Client: My target is a SnoaL-like domain-containing protein from Actinomycetes, possibly one domain of a longer chain. The binder is an 85-residue helical minibinder.

The target sequence is MADVIEDLMRANLLDVFNERDENSRRTAIGRTYAPDVRWTDAEGVTTGRDALESKCVALQQQLGDLQFVAAGPVHQLPNFGHLAWQLTGPDGAPVMSGFDVAMVNDGVISELYTVLTPPDA

The starting binder is SKRLRRKKRKAIKYLIIIKSQYGLDPDIAIFYSKKLLKLLRKNPKVARSFKKVGGLEEIEKVLRKSKNEEIKSLIRKILEVVRAN

Folding the sequences together gives this model.
Amino acid sequence: MADVIEDLMRANLLDVFNERDENSRRTAIGRTYAPDVRWTDAEGVTTGRDALESKCVALQQQLGDLQFVAAGPVHQLPNFGHLAWQLTGPDGAPVMSGFDVAMVNDGVISELYTVLTPPDA
Amino acid sequence: SKRLRRKKRKAIKYLIIIKSQYGLDPDIAIFYSKKLLKLLRKNPKVARSFKKVGGLEEIEKVLRKSKNEEIKSLIRKILEVVRAN
Repeated sequence: MADVIEDLMRANLLDVFNERDENSRRTAIGRTYAPDVRWTDAEGVTTGRDALESKCVALQQQLGDLQFVAAGPVHQLPNFGHLAWQLTGPDGAPVMSGFDVAMVNDGVISELYTVLTPPDA
Repeated sequence: SKRLRRKKRKAIKYLIIIKSQYGLDPDIAIFYSKKLLKLLRKNPKVARSFKKVGGLEEIEKVLRKSKNEEIKSLIRKILEVVRAN
């Protein structure tokens, strides 16, 4: 009925990483991730909802008024989601691109992977 | 101004690329470290903003963790510029 994987991938991007209101973000984290979620990026692995939120807040400080937007549909397999995104300024020009991959178990994200795809070199 | 704001966003873009690539694709990290250095040297207001948003701490992490001597050399120069502002 509801598309659980699509909802989770979009919540991760838009309701957690794009959400600057602390109470709204905490609520979304509680419904989006397993308590022991493992989040892997180029710098390593972050484990647990509290550590994920702390890293998310630090990232938001660096981003200023930049916003994540979905850059295409959610692609999925059983227990697996992929969503490409762009990081954009208020004028809509993309500054950065990347994608998230997630393993989904028991209706929540248990493993999250974030990859940056630099625009050019 | 809009021009200053765009330069501040470029500095953040370059930081993000350097942080993600120094261990994976050093040539990309070198390229963007050179761009960041040039941008900060020419724009003291951008260097101050970069410091305010945690850029100094992030660049210090790159220096500690990188095993590439060209990256470390560029990062030391970036640190010098940021610390001076």

What is the site like?

Consultant: It spans the target's helical L59, Q61, Q62 and L63, strand residues L87, V95, M96 and L116, and loops carrying A42, E43, G64 to L66, G89, P90 and P118 to D120. Hydrophobic side chains thus mix with glutamines and acids. The binder starts with helix 1 making most of the contact, helped by helices 2, 3 and 4. All the structures here are computer models, and the effects on binding are predictions from evaluating them, not measurements.

Client: Call the best design so far the template. What does K to L at binder position 13 do?

Consultant: It is predicted to weaken binding greatly, so the starting design remains the template. K13, in helix 1, rests against the target's V95 and M96. Leucine might seem a natural partner for them, yet this candidate cannot be placed reliably on the target. The position may need a polar tip as well as a hydrocarbon stem.

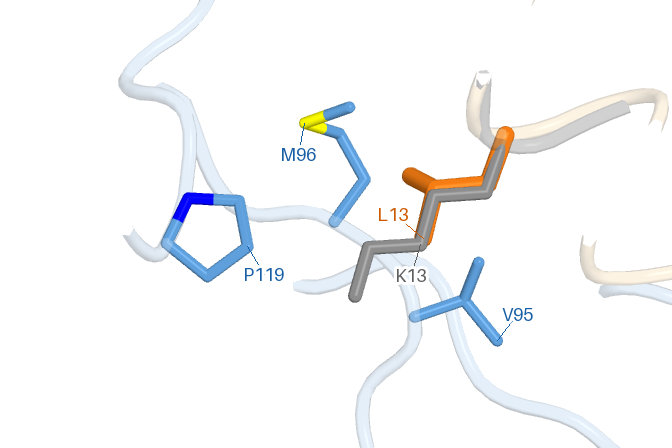
K to L at position 13, overlaid on the earlier design's pose, with the old side chain gray, the new one orange and target V95, M96 and P119 blue. These views use one predicted model apiece and draw its polar contacts as dashes; the discussion ignores those that don't recur across predictions.

Client: And R to H at position 9?

Consultant: That change is predicted to strengthen binding greatly, and it enters the template. In helix 1, arginine forms a salt bridge with target D65 and lies against L66 and P90. Histidine hydrogen-bonds to D65, keeps L66 and reaches V95, while the binder's I12 gains contact with target L63 and L66. A compact polar ring probably lets the helix settle closer while still satisfying the aspartate.

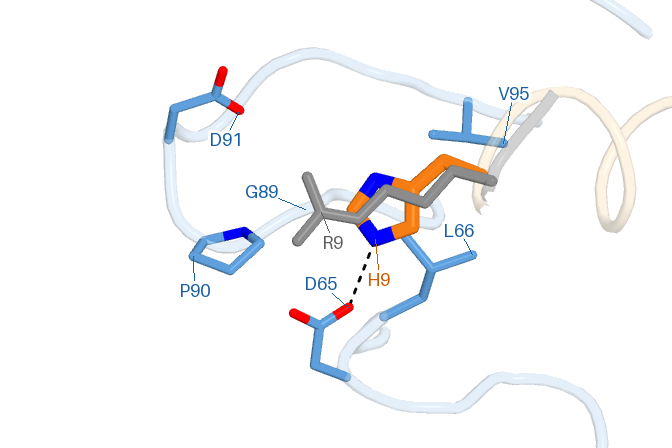
R to H at position 9, with target D65, L66, P90 and V95.

Client: What about L to V at position 15 with Y to Q at position 32?

Consultant: Predicted binding stays about level, and neither is kept. Either residue at 15 only grazes target Q62, and glutamine at 32 drops tyrosine's faint contact with P119. The binder's K52 and V53 also lose contacts with target Q61 and Q62, at little apparent cost.

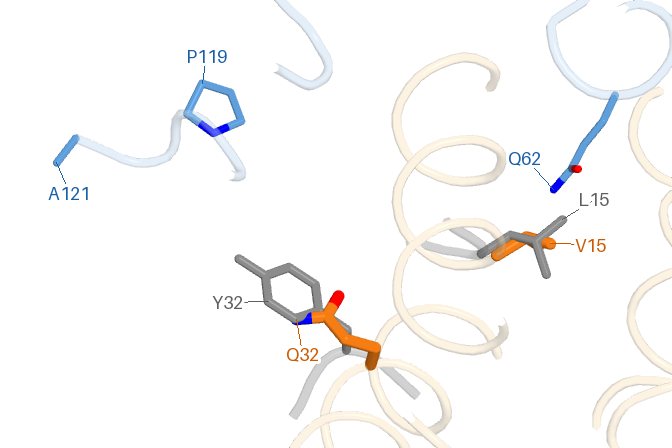
L to V at position 15 and Y to Q at position 32, with target Q62, P119 and A121.

Client: How does I to L at position 16 fare?

Consultant: It is predicted to strengthen binding by a large margin, so the template now carries H9 and L16. Isoleucine, in helix 1, sits against target L116, whereas leucine lightly brushes L59, Q62, L63, L87, M96 and L116. A salt bridge also appears between binder R6 and target D91. Leucine branches farther from the backbone and generally suits helices better, so it may fit this hydrophobic patch more comfortably, though such light contacts hardly explain the size of the effect.

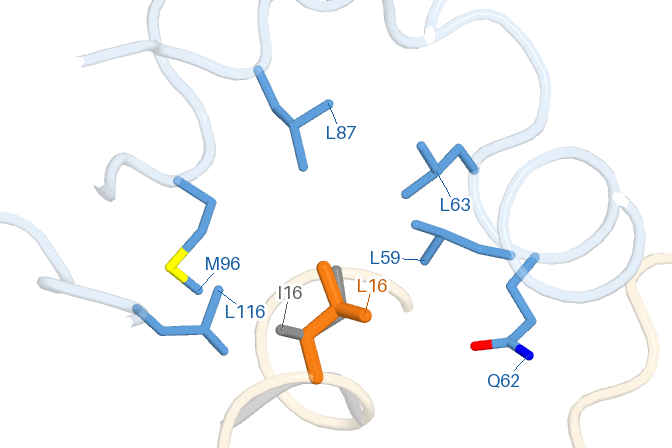
I to L at position 16, among target L59, Q62, L63, L87, M96 and L116.

Client: What comes of G to S at position 54?

Consultant: No real difference in binding is predicted, and glycine stays. This binder loop position skims target Q61, and serine skims Q62 too. The R6 salt bridge disappears, as does a backbone hydrogen bond between binder V53 and target Q62, suggesting that neither is essential.

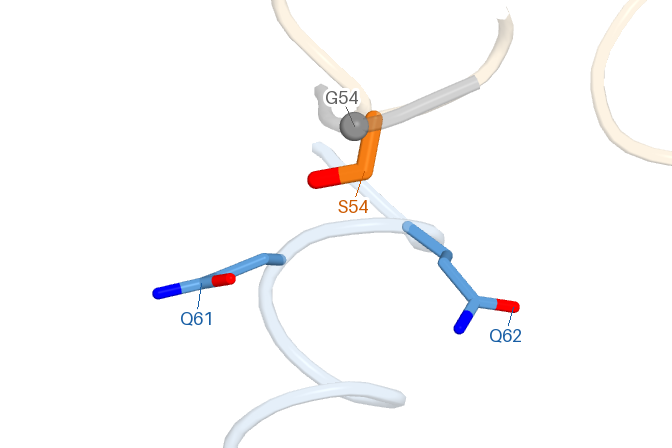
G to S at position 54, beside target Q61 and Q62.

Client: And G to L at position 54, together with E to R at position 58?

Consultant: The pair is predicted to weaken binding and is left out. Leucine leans on target Q62. In helix 4, E58 hydrogen-bonds to that glutamine, though close to the like charge of target E43. Arginine instead lies against the target's A58 and bonds to its backbone, and the R6 bridge is lost. Either bulk in the loop or the departure of residue 58 from Q62 could be responsible.

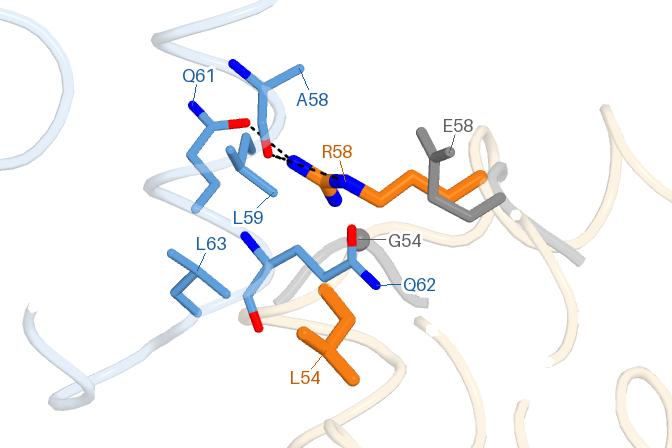
G to L at position 54 and E to R at position 58, with target A58, Q61 and Q62.

Client: What does V to E at position 53 do?

Consultant: It leaves predicted binding much as it is, so valine remains. Glutamate gives up valine's packing against target Q62, but the bond between the two backbones survives. That kind of bond needs no particular side chain, which may explain the tolerance at this helix 3 position.

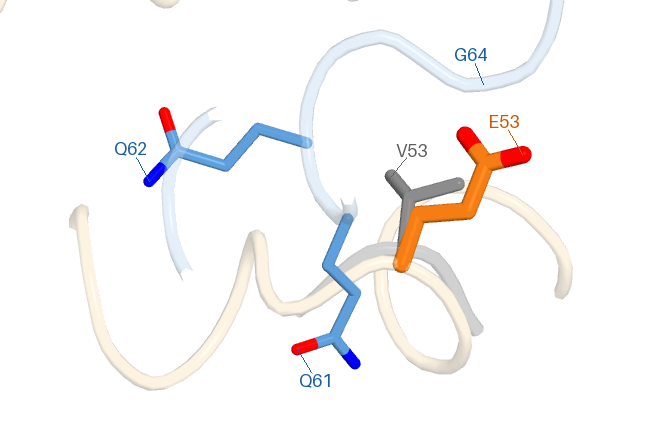
V to E at position 53, near target Q61, Q62 and G64.

Client: How about I to K at position 12?

Consultant: This candidate is predicted to weaken binding sharply, and I12 stays. Isoleucine nestles against target L63 and L66. Lysine still touches both and adds a hydrogen bond to the L63 backbone, but binder L24 loses target A42 and V53 loses its backbone bond. The likely trouble is the cost of putting a charge among leucines, which the new bond cannot repay.

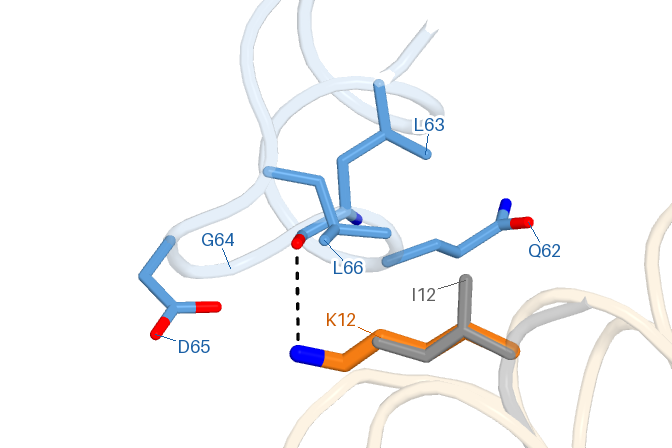
I to K at position 12, with target residues Q62 through L66.

Client: Suppose K to F at position 13 comes with E to D at position 58?

Consultant: Together they are predicted to weaken binding severely, so the template stands. There, K13 touches target V95 and E58 bonds to Q62; the candidate has no dependable bound arrangement to compare. Phenylalanine echoes the earlier leucine at 13, but the shorter aspartate may share the blame.

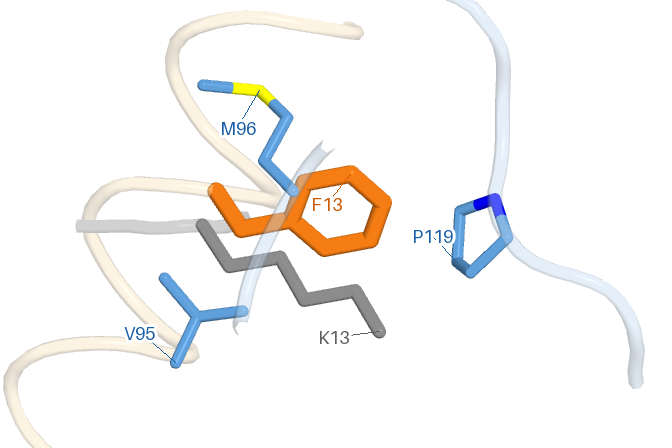
K to F at position 13, with target V95, M96 and P119.

Client: What about H to F at position 9?

Consultant: Much weaker binding is predicted, and histidine is retained. It bonds to target D65 while touching L66 and V95, whereas with phenylalanine the binder's placement becomes uncertain. Both arginine and histidine can donate a hydrogen bond to D65 and phenylalanine cannot, so a ring alone seems insufficient.

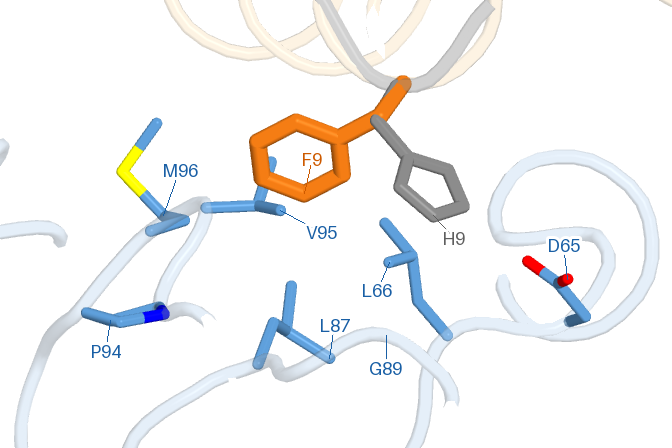
H to F at position 9, overlaid on the earlier design's pose, with target D65, L66, L87 and V95.

Client: And V to I at binder position 62?

Consultant: Binding is predicted to hold steady, and the change is not adopted. Neither side chain at this helix 4 position makes lasting contact with the target. The R6 bridge drops out, again without evident consequence.

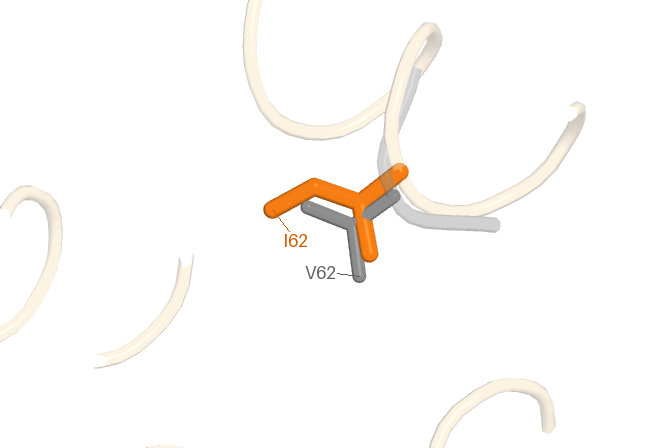
V to I at position 62, with no target residue near enough to show.

Client: What happens with K to Q at position 13?

Consultant: Predicted binding is essentially unchanged, so the template keeps lysine. Glutamine preserves contact with target V95, bonds to its backbone and also touches M96. Binder Q21 meets target P118, while the R6 bridge goes. Set beside leucine and phenylalanine, this suggests that position 13 needs a flexible side chain with a polar end, which need not be charged.

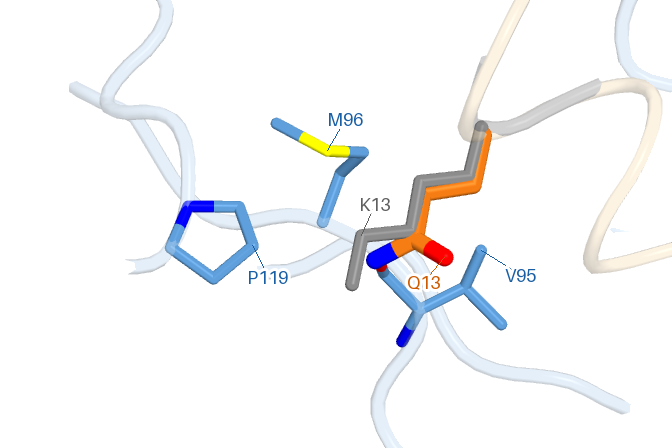
K to Q at position 13, against target V95, M96 and P119.

Client: How do K to M at position 19 and S to E at position 73 fare together?

Consultant: They are predicted to weaken binding greatly, and both are dropped. K19, in helix 1, forms a salt bridge with target E43 and a hydrogen bond with Q62. Methionine makes neither and merely grazes E43; the R6 bridge is also absent. Position 73, in helix 5, has no stable target contact either way. Losing lysine's polar partners is the likelier cause, although the pairing leaves that unproven.

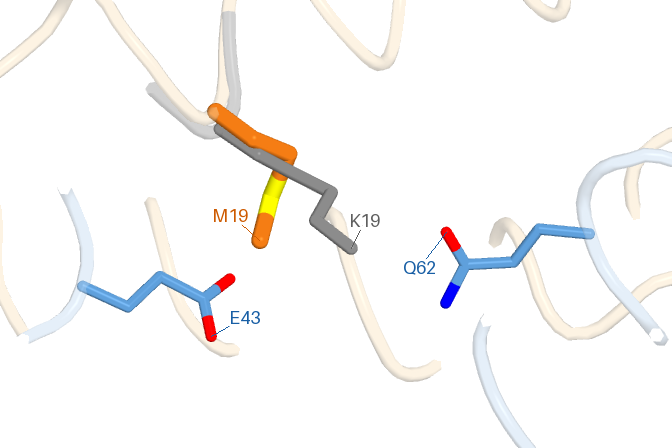
K to M at position 19, with target E43 and Q62.

Client: What about R to N at position 5?

Consultant: Little effect on binding is expected, and R5 stays. Asparagine abandons arginine's salt bridge with target D65 and its contact with P90, while binder K13 picks up P119. This bridge near the start of helix 1 appears dispensable, perhaps because it is exposed to water and H9 already serves D65.

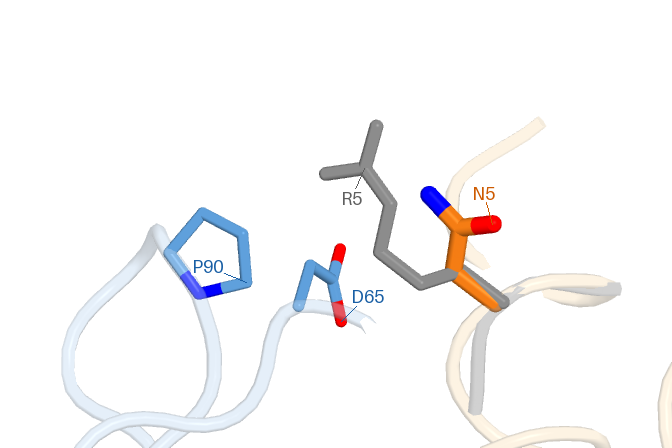
R to N at position 5, near target D65 and P90.

Client: And L to F at position 24?

Consultant: The candidate is predicted to bind about as well as the template, which keeps leucine. Both side chains rest on target A42, so the larger ring finds no new partner. The R6 bridge is lost here too.

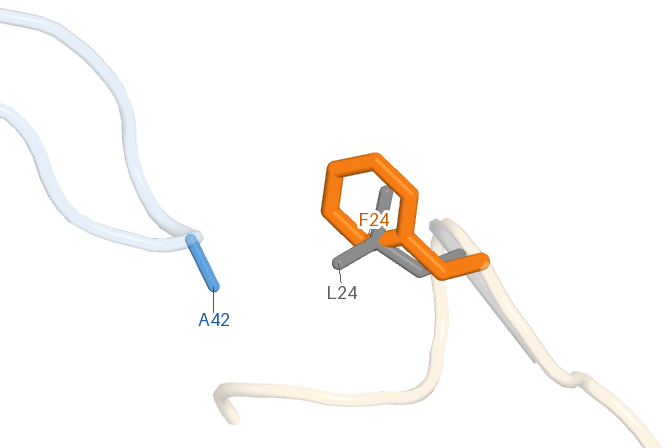
L to F at position 24, beside target A42.

Client: What follows from F to K at position 31 with E to V at position 58?

Consultant: This pair is predicted to strengthen binding, and both join the template. F31, in helix 2, has no consistent target contact in the preceding template, whereas lysine forms a salt bridge with D120. Valine at 58 loses the hydrogen bond to target Q62 but still lies against it, and removes a negative charge near E43, which now pairs with binder K61. Binder K13 and Q21 gain target P119 and P118, while R5 leaves P90 and R6 leaves D91. Better charge matching plausibly explains the gain, but neither change can be credited alone.

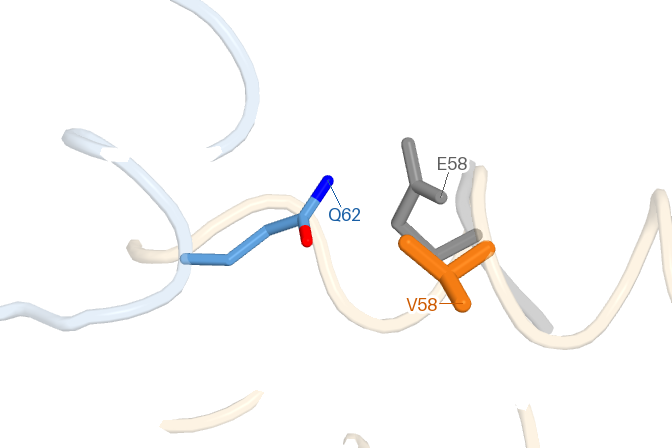
E to V at position 58, beside target Q62.

Client: How about K to N at position 52 with G to Y at position 54?

Consultant: The combination is predicted to weaken binding, so neither carries forward. K52, in helix 3, makes a backbone hydrogen bond with target Q61, which asparagine loses. Tyrosine settles on target A58 and Q61, but binder H9 loses contact with V95, and V53 and V58 stop packing against Q62. A bulky loop residue may shift the binder. That fits serine being tolerated and the leucine candidate suffering, though neither large residue is seen in isolation.

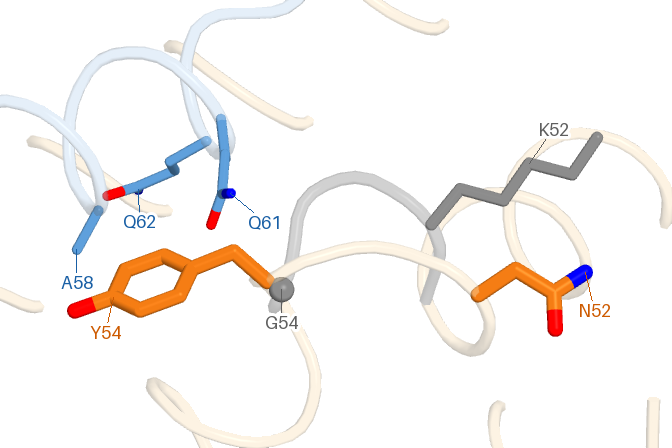
K to N at position 52 and G to Y at position 54, with target A58, Q61 and Q62.

Client: And L to K at position 15?

Consultant: Predicted binding scarcely moves, and leucine is kept. It makes no persistent target contact in this template, while lysine bonds to the backbone of Q62, and binder K19 regains a salt bridge with E43. The extra polar contacts bring no clear benefit, and as with valine, the position looks permissive.

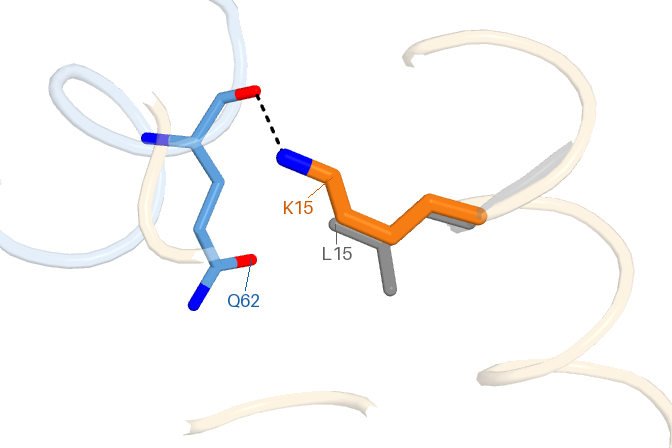
L to K at position 15, next to target Q62.

Client: Which design comes out best overall?

Consultant: The one combining R to H at position 9, I to L at position 16, F to K at position 31 and E to V at position 58. It is predicted to bind far more strongly than the start, and its interface is modelled with confidence.

Its sequence is SKRLRRKKHKAIKYLLIIKSQYGLDPDIAIKYSKKLLKLLRKNPKVARSFKKVGGLEVIEKVLRKSKNEEIKSLIRKILEVVRAN

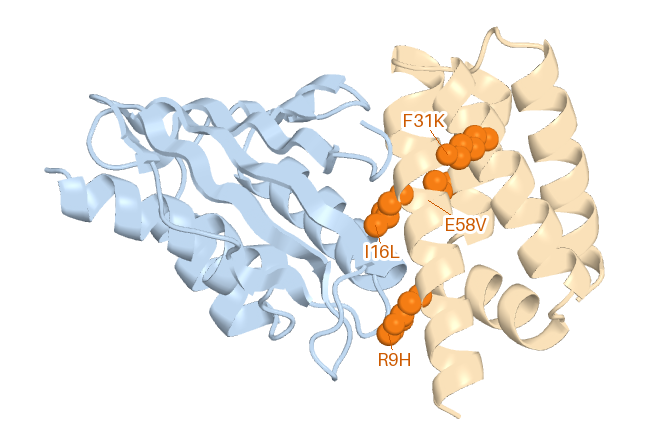
The whole final complex, with the target pale blue, the binder pale orange and side chains that differ from the start as orange spheres.

Client: So what does this target want from a binder?

Consultant: The predictions favor an interface carried by helix 1, with hydrophobic I12 and L16 at the target's L63 patch and I17 against M96 and P118. Around them, they favor side chains that combine packing with polarity: histidine at 9 for D65, lysine or glutamine at 13 beside V95, and probably lysine at 19 for E43 and Q62. On the less certain evidence of paired changes, they also favor lysine at 31 facing D120, an uncharged valine at 58 near Q62, and a small residue at 54. Binder positions 5, 15, 24, 32, 53 and 62 tolerate the substitutions considered. The things to avoid are a charge at 12, purely hydrophobic side chains at 9 or 13 and, more tentatively, losing the positive charge at 19, crowding the loop at 54 or placing an acid near the target's E43.